Target: DUF1801 domain-containing protein, from Bacteria: MLELRELIFQTASAVEGAGEIQETLKWGEPAYLTTKTRAGTTVRIGWKANAPERYAMYFHCQTNLIDTFRTLFPDDLRFEGNRAIVFDVGESIPREALSRCVAAALTYHLRKRKGKKPKPRTSR

Starting nanobody, numbered sequentially along its chain: QVQLQESGGGLVQAGGSLRLSCAASGNISSFFLVGWYRQAPGKERELVAGIFYFGGAGYADSVKGRFTISRDNAKNTVYLQMNSLKPEDTAVYYCAVIEESPGRDIRLTLYWGQGTQVTVSS

Everything said here about structure and binding comes from computation; none of it has been measured in an experiment.

## Design 1: E100W + R107Y

Both mutations fall in CDR3. In the starting nanobody, Glu100 sits against the target's Leu2 and Glu3, and its side chain hydrogen-bonds to the backbone of Glu3 and Leu4. Arg107 reaches the backbone of the target's Gly90 and the side chain of Ser92. The result is a large predicted loss, so the starting nanobody remains the working design. The model finds no dependable placement for the variant, so its new contacts cannot be read. One likely factor is that Trp100 lacks the negative, hydrogen-bonding carboxylate of Glu100.

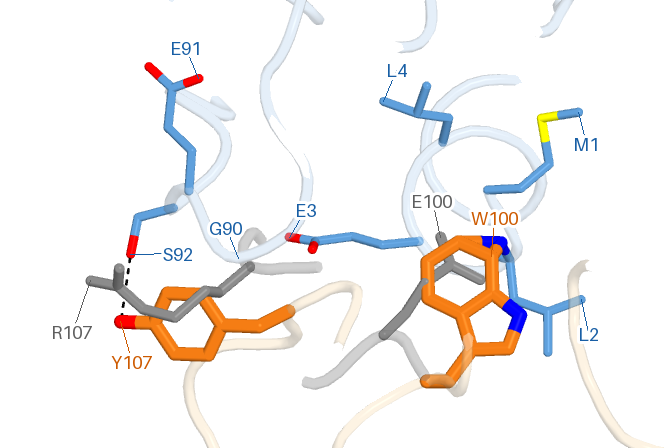
E100W and R107Y near the target's Leu2, Glu3, Leu4, Gly90 and Ser92, with old side chains gray, new ones orange and target residues blue. Throughout, dashed lines are the polar contacts of just the one model drawn; some don't hold up in repeat predictions, and the text doesn't count them.

## Design 2: P102Y + I106T + L110G

These three are also in CDR3. Pro102 only grazes the target's Glu3 and Arg95. Ile106 nestles among Glu3, Leu4, Ile93 and Arg95, and its backbone pairs with that of Ile93. Leu110 rests on Glu53 and Val89. Binding is predicted to weaken greatly, and the working design is unchanged. Again the model gives no trustworthy pose. Thr106 and Gly110 both offer less nonpolar surface than the residues they replace, which probably hurts, though the three effects cannot be separated.

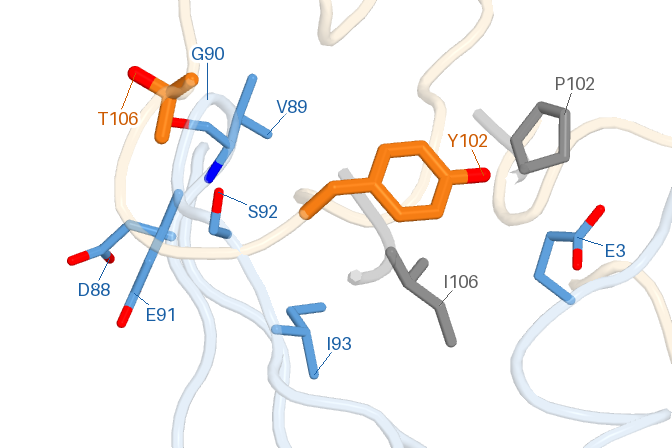
P102Y and I106T, laid onto the earlier design's pose, near the target's Glu3, Gly90, Ser92 and Ile93.

## Design 3: F54L + R104P + R107K

Phe54, in CDR2, lies against the target's Glu23, Thr24 and Leu25. In CDR3, Arg104 makes slight contact with Arg95, while Arg107 holds Gly90 and Ser92 as before. Together the mutations bring a clear predicted gain, and this becomes the working design. Leu54 keeps all three of its neighbours and adds Pro30. Lys107 gives up the hydrogen bonds of Arg107 and sits against Glu91 instead. Pro104 still only brushes Arg95, but a positive charge no longer faces another one there, which may help.

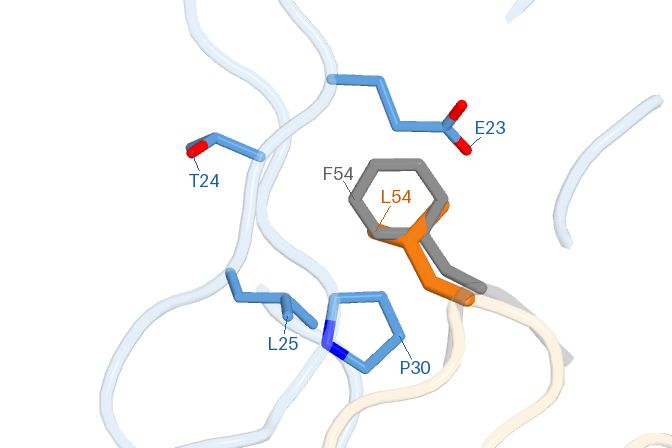
F54L beside the target's Glu23, Thr24, Leu25 and Pro30.

## Design 4: L33K + D105Y

Leu33, in CDR1, packs against the target's Trp47 and Tyr55. Asp105, in CDR3, touches Ser92, Ile93 and Pro94. The pair is predicted to strengthen binding, and both mutations are carried forward. Lys33 keeps its two aromatic neighbours and adds side-chain hydrogen bonds to Tyr55 and to the backbone of Pro52, replacing similar bonds that the binder's Tyr37 loses. Tyr105 touches the same three residues as Asp105. Its aromatic ring probably suits Ile93 and Pro94 better than a charged group does, but the share of each mutation is unknown.

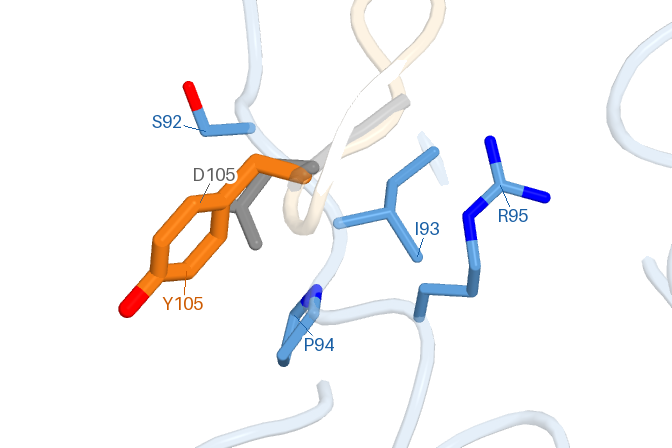
D105Y beside the target's Ser92, Ile93, Pro94 and Arg95.

## Design 5: S30M + L54M + E100A

Ser30, in CDR1, just reaches the target's Met1 and Leu2. Leu54 packs on Glu23, Leu25 and Pro30, and Glu100 still holds the start of the target chain. A large predicted loss follows, and the working design stays. Met30 gains contact with Leu2, and Met54 keeps Leu54's neighbours while adding Thr24. Ala100 retains only Glu3; with no polar side chain, it cannot make Glu100's hydrogen bonds. That is a plausible cause, though binder residue Phe32 also shifts away from Leu4 and Tyr55.

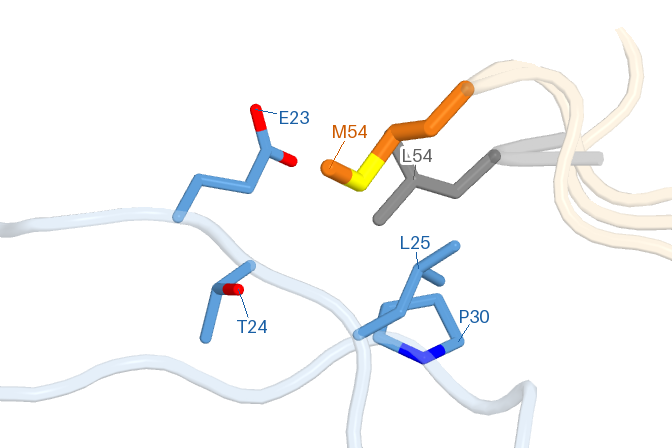
L54M beside the target's Glu23, Thr24, Leu25 and Pro30.

## Design 6: I98F + G103M + I106P

All three lie in CDR3. Ile98 packs on the target's Tyr55. Gly103 uses its backbone to hydrogen-bond with Arg95. Ile106 touches Glu3, Leu4 and Arg95 and pairs, backbone to backbone, with Ile93. The combination is predicted to weaken binding severely, and none of it is kept. No reliable pose emerges. Proline has no backbone N–H to donate, so Pro106 may disturb the pairing with Ile93; the other two mutations could matter as well.

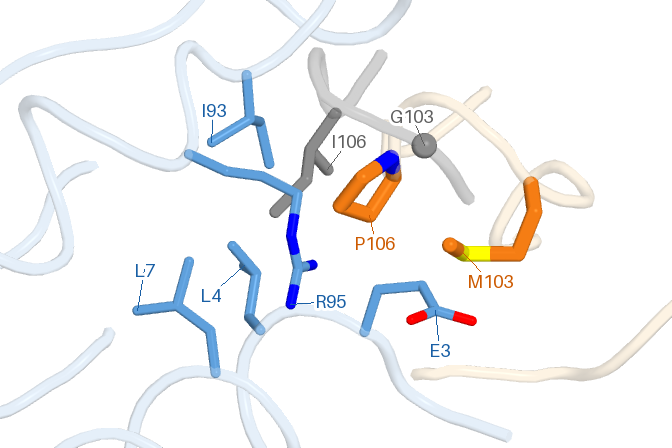
G103M and I106P near the target's Glu3, Leu4, Ile93 and Arg95.

## Design 7: F32W + K33P

Both are neighbours in CDR1. Phe32 fills a greasy patch formed by the target's Leu4, Ile45 and Tyr55. Lys33 packs on Trp47 and Tyr55 and hydrogen-bonds to Tyr55 and the backbone of Pro52. The change costs a great deal of predicted binding, and the working design stands. The model cannot place this variant with confidence. Pro33 has no side-chain group able to replace the hydrogen bonds of Lys33, a likely contributor alongside the bulkier Trp32.

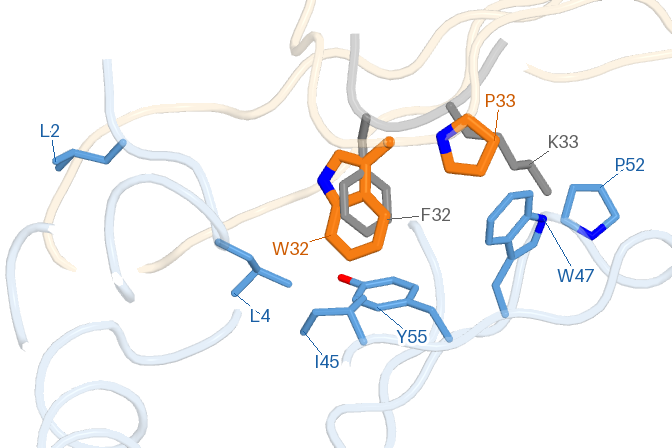
F32W and K33P near the target's Leu4, Ile45, Trp47, Pro52 and Tyr55.

## Design 8: E100Y + P102K + P104F

In CDR3, Glu100 grips Glu3 and Leu4 as before, Pro102 lightly touches Glu3 and Arg95, and Pro104 pairs through its backbone with Arg95. Here too the predicted loss is large, and the mutations are dropped. There is no settled pose to interpret. Tyr100 removes a negative charge and Lys102 adds a positive one near the target's Arg95, so less favourable charge is a reasonable suspicion.

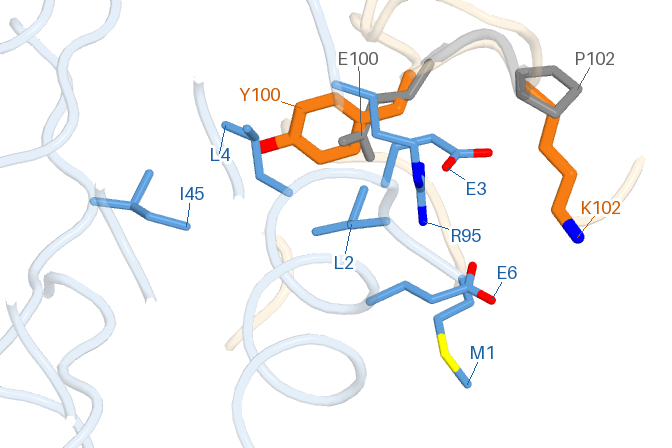
E100Y and P102K near the target's Leu2, Glu3, Leu4 and Arg95.

## Design 9: G50W + G56N

These glycines flank the CDR2 contacts: Gly50 comes close to the target's Trp47, and Gly56 to Gly28. Binding is predicted to drop sharply, leaving the working design in place. Trp50 packs on Ala49, while Asn56 reaches Leu25 and hydrogen-bonds to the backbone of Gly28. Yet Phe32 loses Leu4, and both Lys33 and Leu47 lose Trp47. The large Trp50 probably crowds its surroundings, so the new contacts come at the expense of old ones.

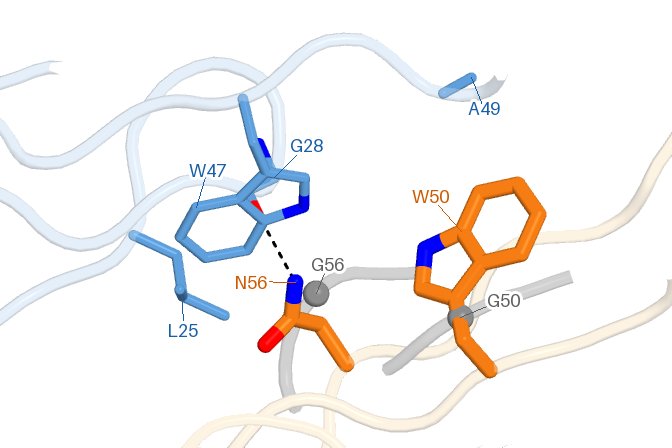
G50W and G56N near the target's Leu25, Gly28, Trp47 and Ala49.

## Design 10: L54N + G58A

Leu54 packs on the target's Glu23, Leu25 and Pro30; Gly58, also in CDR2, barely meets Trp47. This time there is a predicted loss, plain but not among the largest, and neither mutation is adopted. Asn54 keeps Pro30 and hydrogen-bonds to the backbone of Thr24, but gives up Glu23 and Leu25. Ala58 now packs on Trp47. Swapping a nonpolar side chain for a polar one beside Leu25 is the likelier weakness.

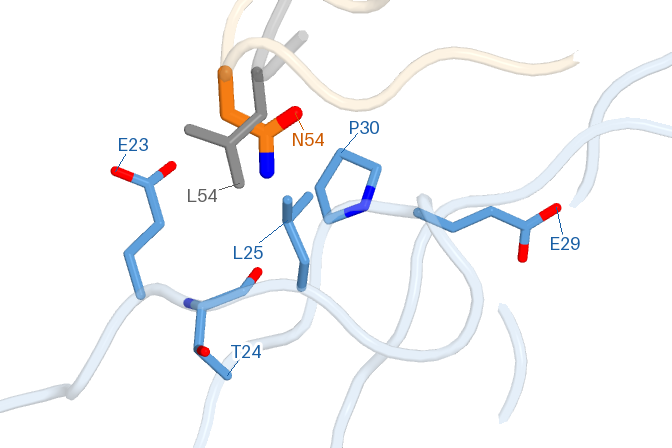
L54N beside the target's Glu23, Thr24, Leu25 and Pro30.

## Design 11: P104R + Y105S

Pro104 pairs with the target's Arg95 through its backbone, and Tyr105 covers Ser92, Ile93 and Pro94. The pair produces a large predicted loss, and the working design is retained. Arg104 preserves the backbone pairing, but Ser105 touches only Ser92. The smaller side chain leaves Ile93 and Pro94 uncovered, a probable part of the cause. Lys33 also loses its hydrogen bonds.

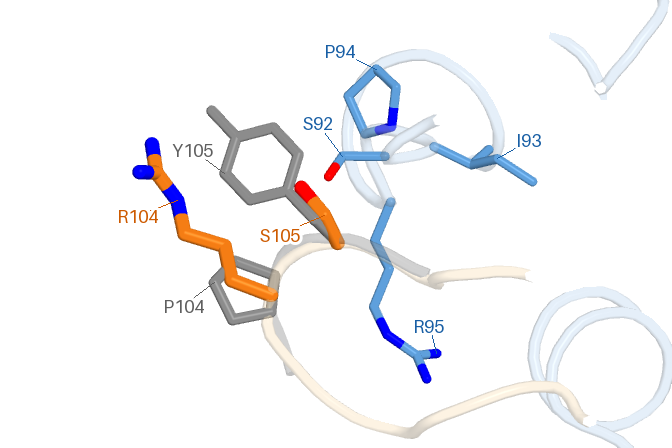
P104R and Y105S near the target's Ser92, Ile93, Pro94 and Arg95.

## Design 12: S30M + F32V + E100W

Ser30 skims Met1 and Leu2, Phe32 sits on Leu4, Ile45 and Tyr55, and Glu100 holds Glu3 and Leu4. Predicted binding falls steeply, so nothing changes in the working design. The pose is too uncertain to read. Val32 is smaller than Phe32 and has no aromatic ring, so it probably fills the greasy patch less well, while Trp100 again lacks the carboxylate.

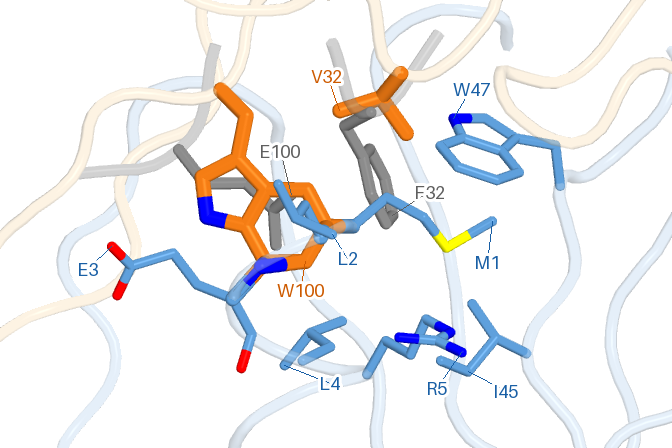
F32V and E100W near the target's Leu2, Glu3, Leu4 and Ile45.

## Design 13: F52L + G58A

Phe52, in CDR2, spreads over the target's Pro30, Ile45, Gly46, Trp47 and Tyr55, while Gly58 scarcely touches Trp47. Together the mutations give a predicted gain, and the result is the new working design. Leu52 keeps only Pro30 and Trp47. Ala58 packs on Trp47, and its small nonpolar side chain may help there. The contacts do not fully explain the gain, since position 52 touches less than before.

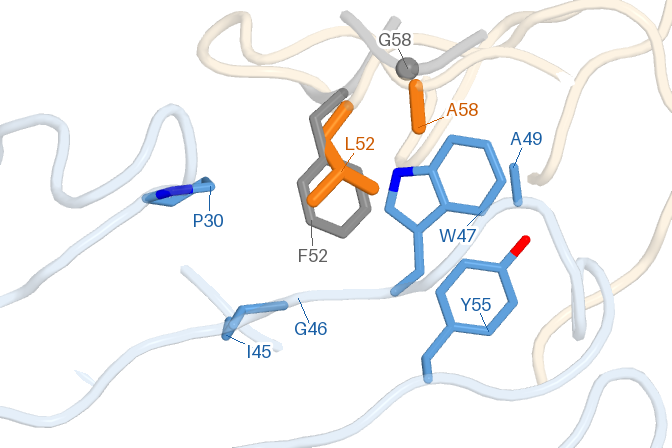
F52L and G58A near the target's Pro30, Ile45, Gly46, Trp47 and Tyr55.

## Design 14: S30F + F32Y + G56L

Ser30 and Phe32 keep their earlier roles in CDR1, and Gly56 now pairs, backbone to backbone, with the target's Gly28. The outcome is another large predicted loss, and the mutations are set aside. No pose is firm enough to show new contacts. Tyr32 adds a polar hydroxyl to a residue surrounded by Leu4 and Ile45, which may be unwelcome, but bulk at positions 30 and 56 could be equally to blame.

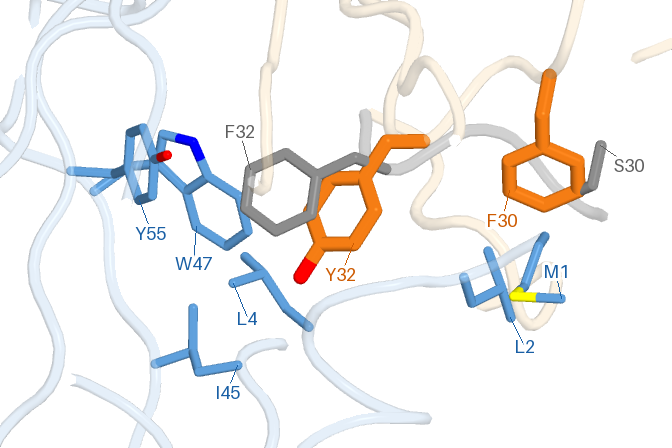
S30F and F32Y near the target's Met1, Leu2, Leu4, Ile45 and Tyr55.

## Design 15: Y53N + G103L

Tyr53, in CDR2, packs on the target's Leu2, Arg5 and Pro30 and hydrogen-bonds to Tyr32. Gly103 hydrogen-bonds to Arg95 through its backbone. Binding is predicted to weaken greatly, and the working design is kept. The variant has no dependable pose. Asn53 is smaller and has no aromatic ring, so it probably covers Leu2 and Pro30 poorly; the part played by Leu103 is unclear.

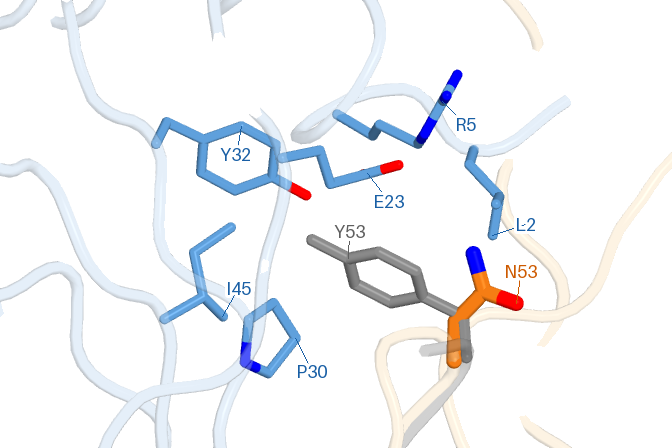
Y53N, laid onto the earlier design's pose, near the target's Leu2, Arg5, Pro30 and Tyr32.

## The final design

The best design overall is the one reached with F52L + G58A. It also carries L33K, F54L, R104P, D105Y and R107K, and shows a large predicted gain over the start.

Final sequence: QVQLQESGGGLVQAGGSLRLSCAASGNISSFFKVGWYRQAPGKERELVAGILYLGGAAYADSVKGRFTISRDNAKNTVYLQMNSLKPEDTAVYYCAVIEESPGPYIKLTLYWGQGTQVTVSS

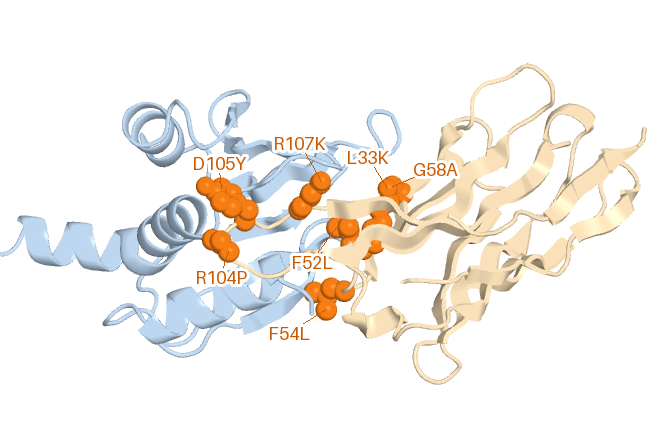
The whole final complex, with the target pale blue, the binder pale orange and the side chains that differ from the start as orange spheres.

## What this target wants from a binder

The predictions favor an aromatic, nonpolar Phe32 over the target's Leu4, Ile45 and Tyr55; Trp, Val and Tyr all appear in losing designs. They favor Lys33 beside Trp47, Tyr55 and Pro52, and a compact nonpolar residue at 54, where Leu does well and Asn poorly. Tyr53 looks worth keeping against Leu2, Arg5 and Pro30.

In CDR3, Glu100 is best left alone: Trp, Ala and Tyr all coincide with large losses. Ile106 favors a nonpolar side chain and an intact backbone pairing with Ile93. Tyr105 suits Ser92, Ile93 and Pro94, and Pro104 is preferable to Arg or Phe. Lys107 is acceptable, though its own effect is unproven.

It seems wise to avoid bulk at Gly50, Gly56 and Gly103. Ala58 appears in both a loss and a gain, so its value depends on its partners or remains uncertain. Because every design combines mutations, these are preferences to test one at a time.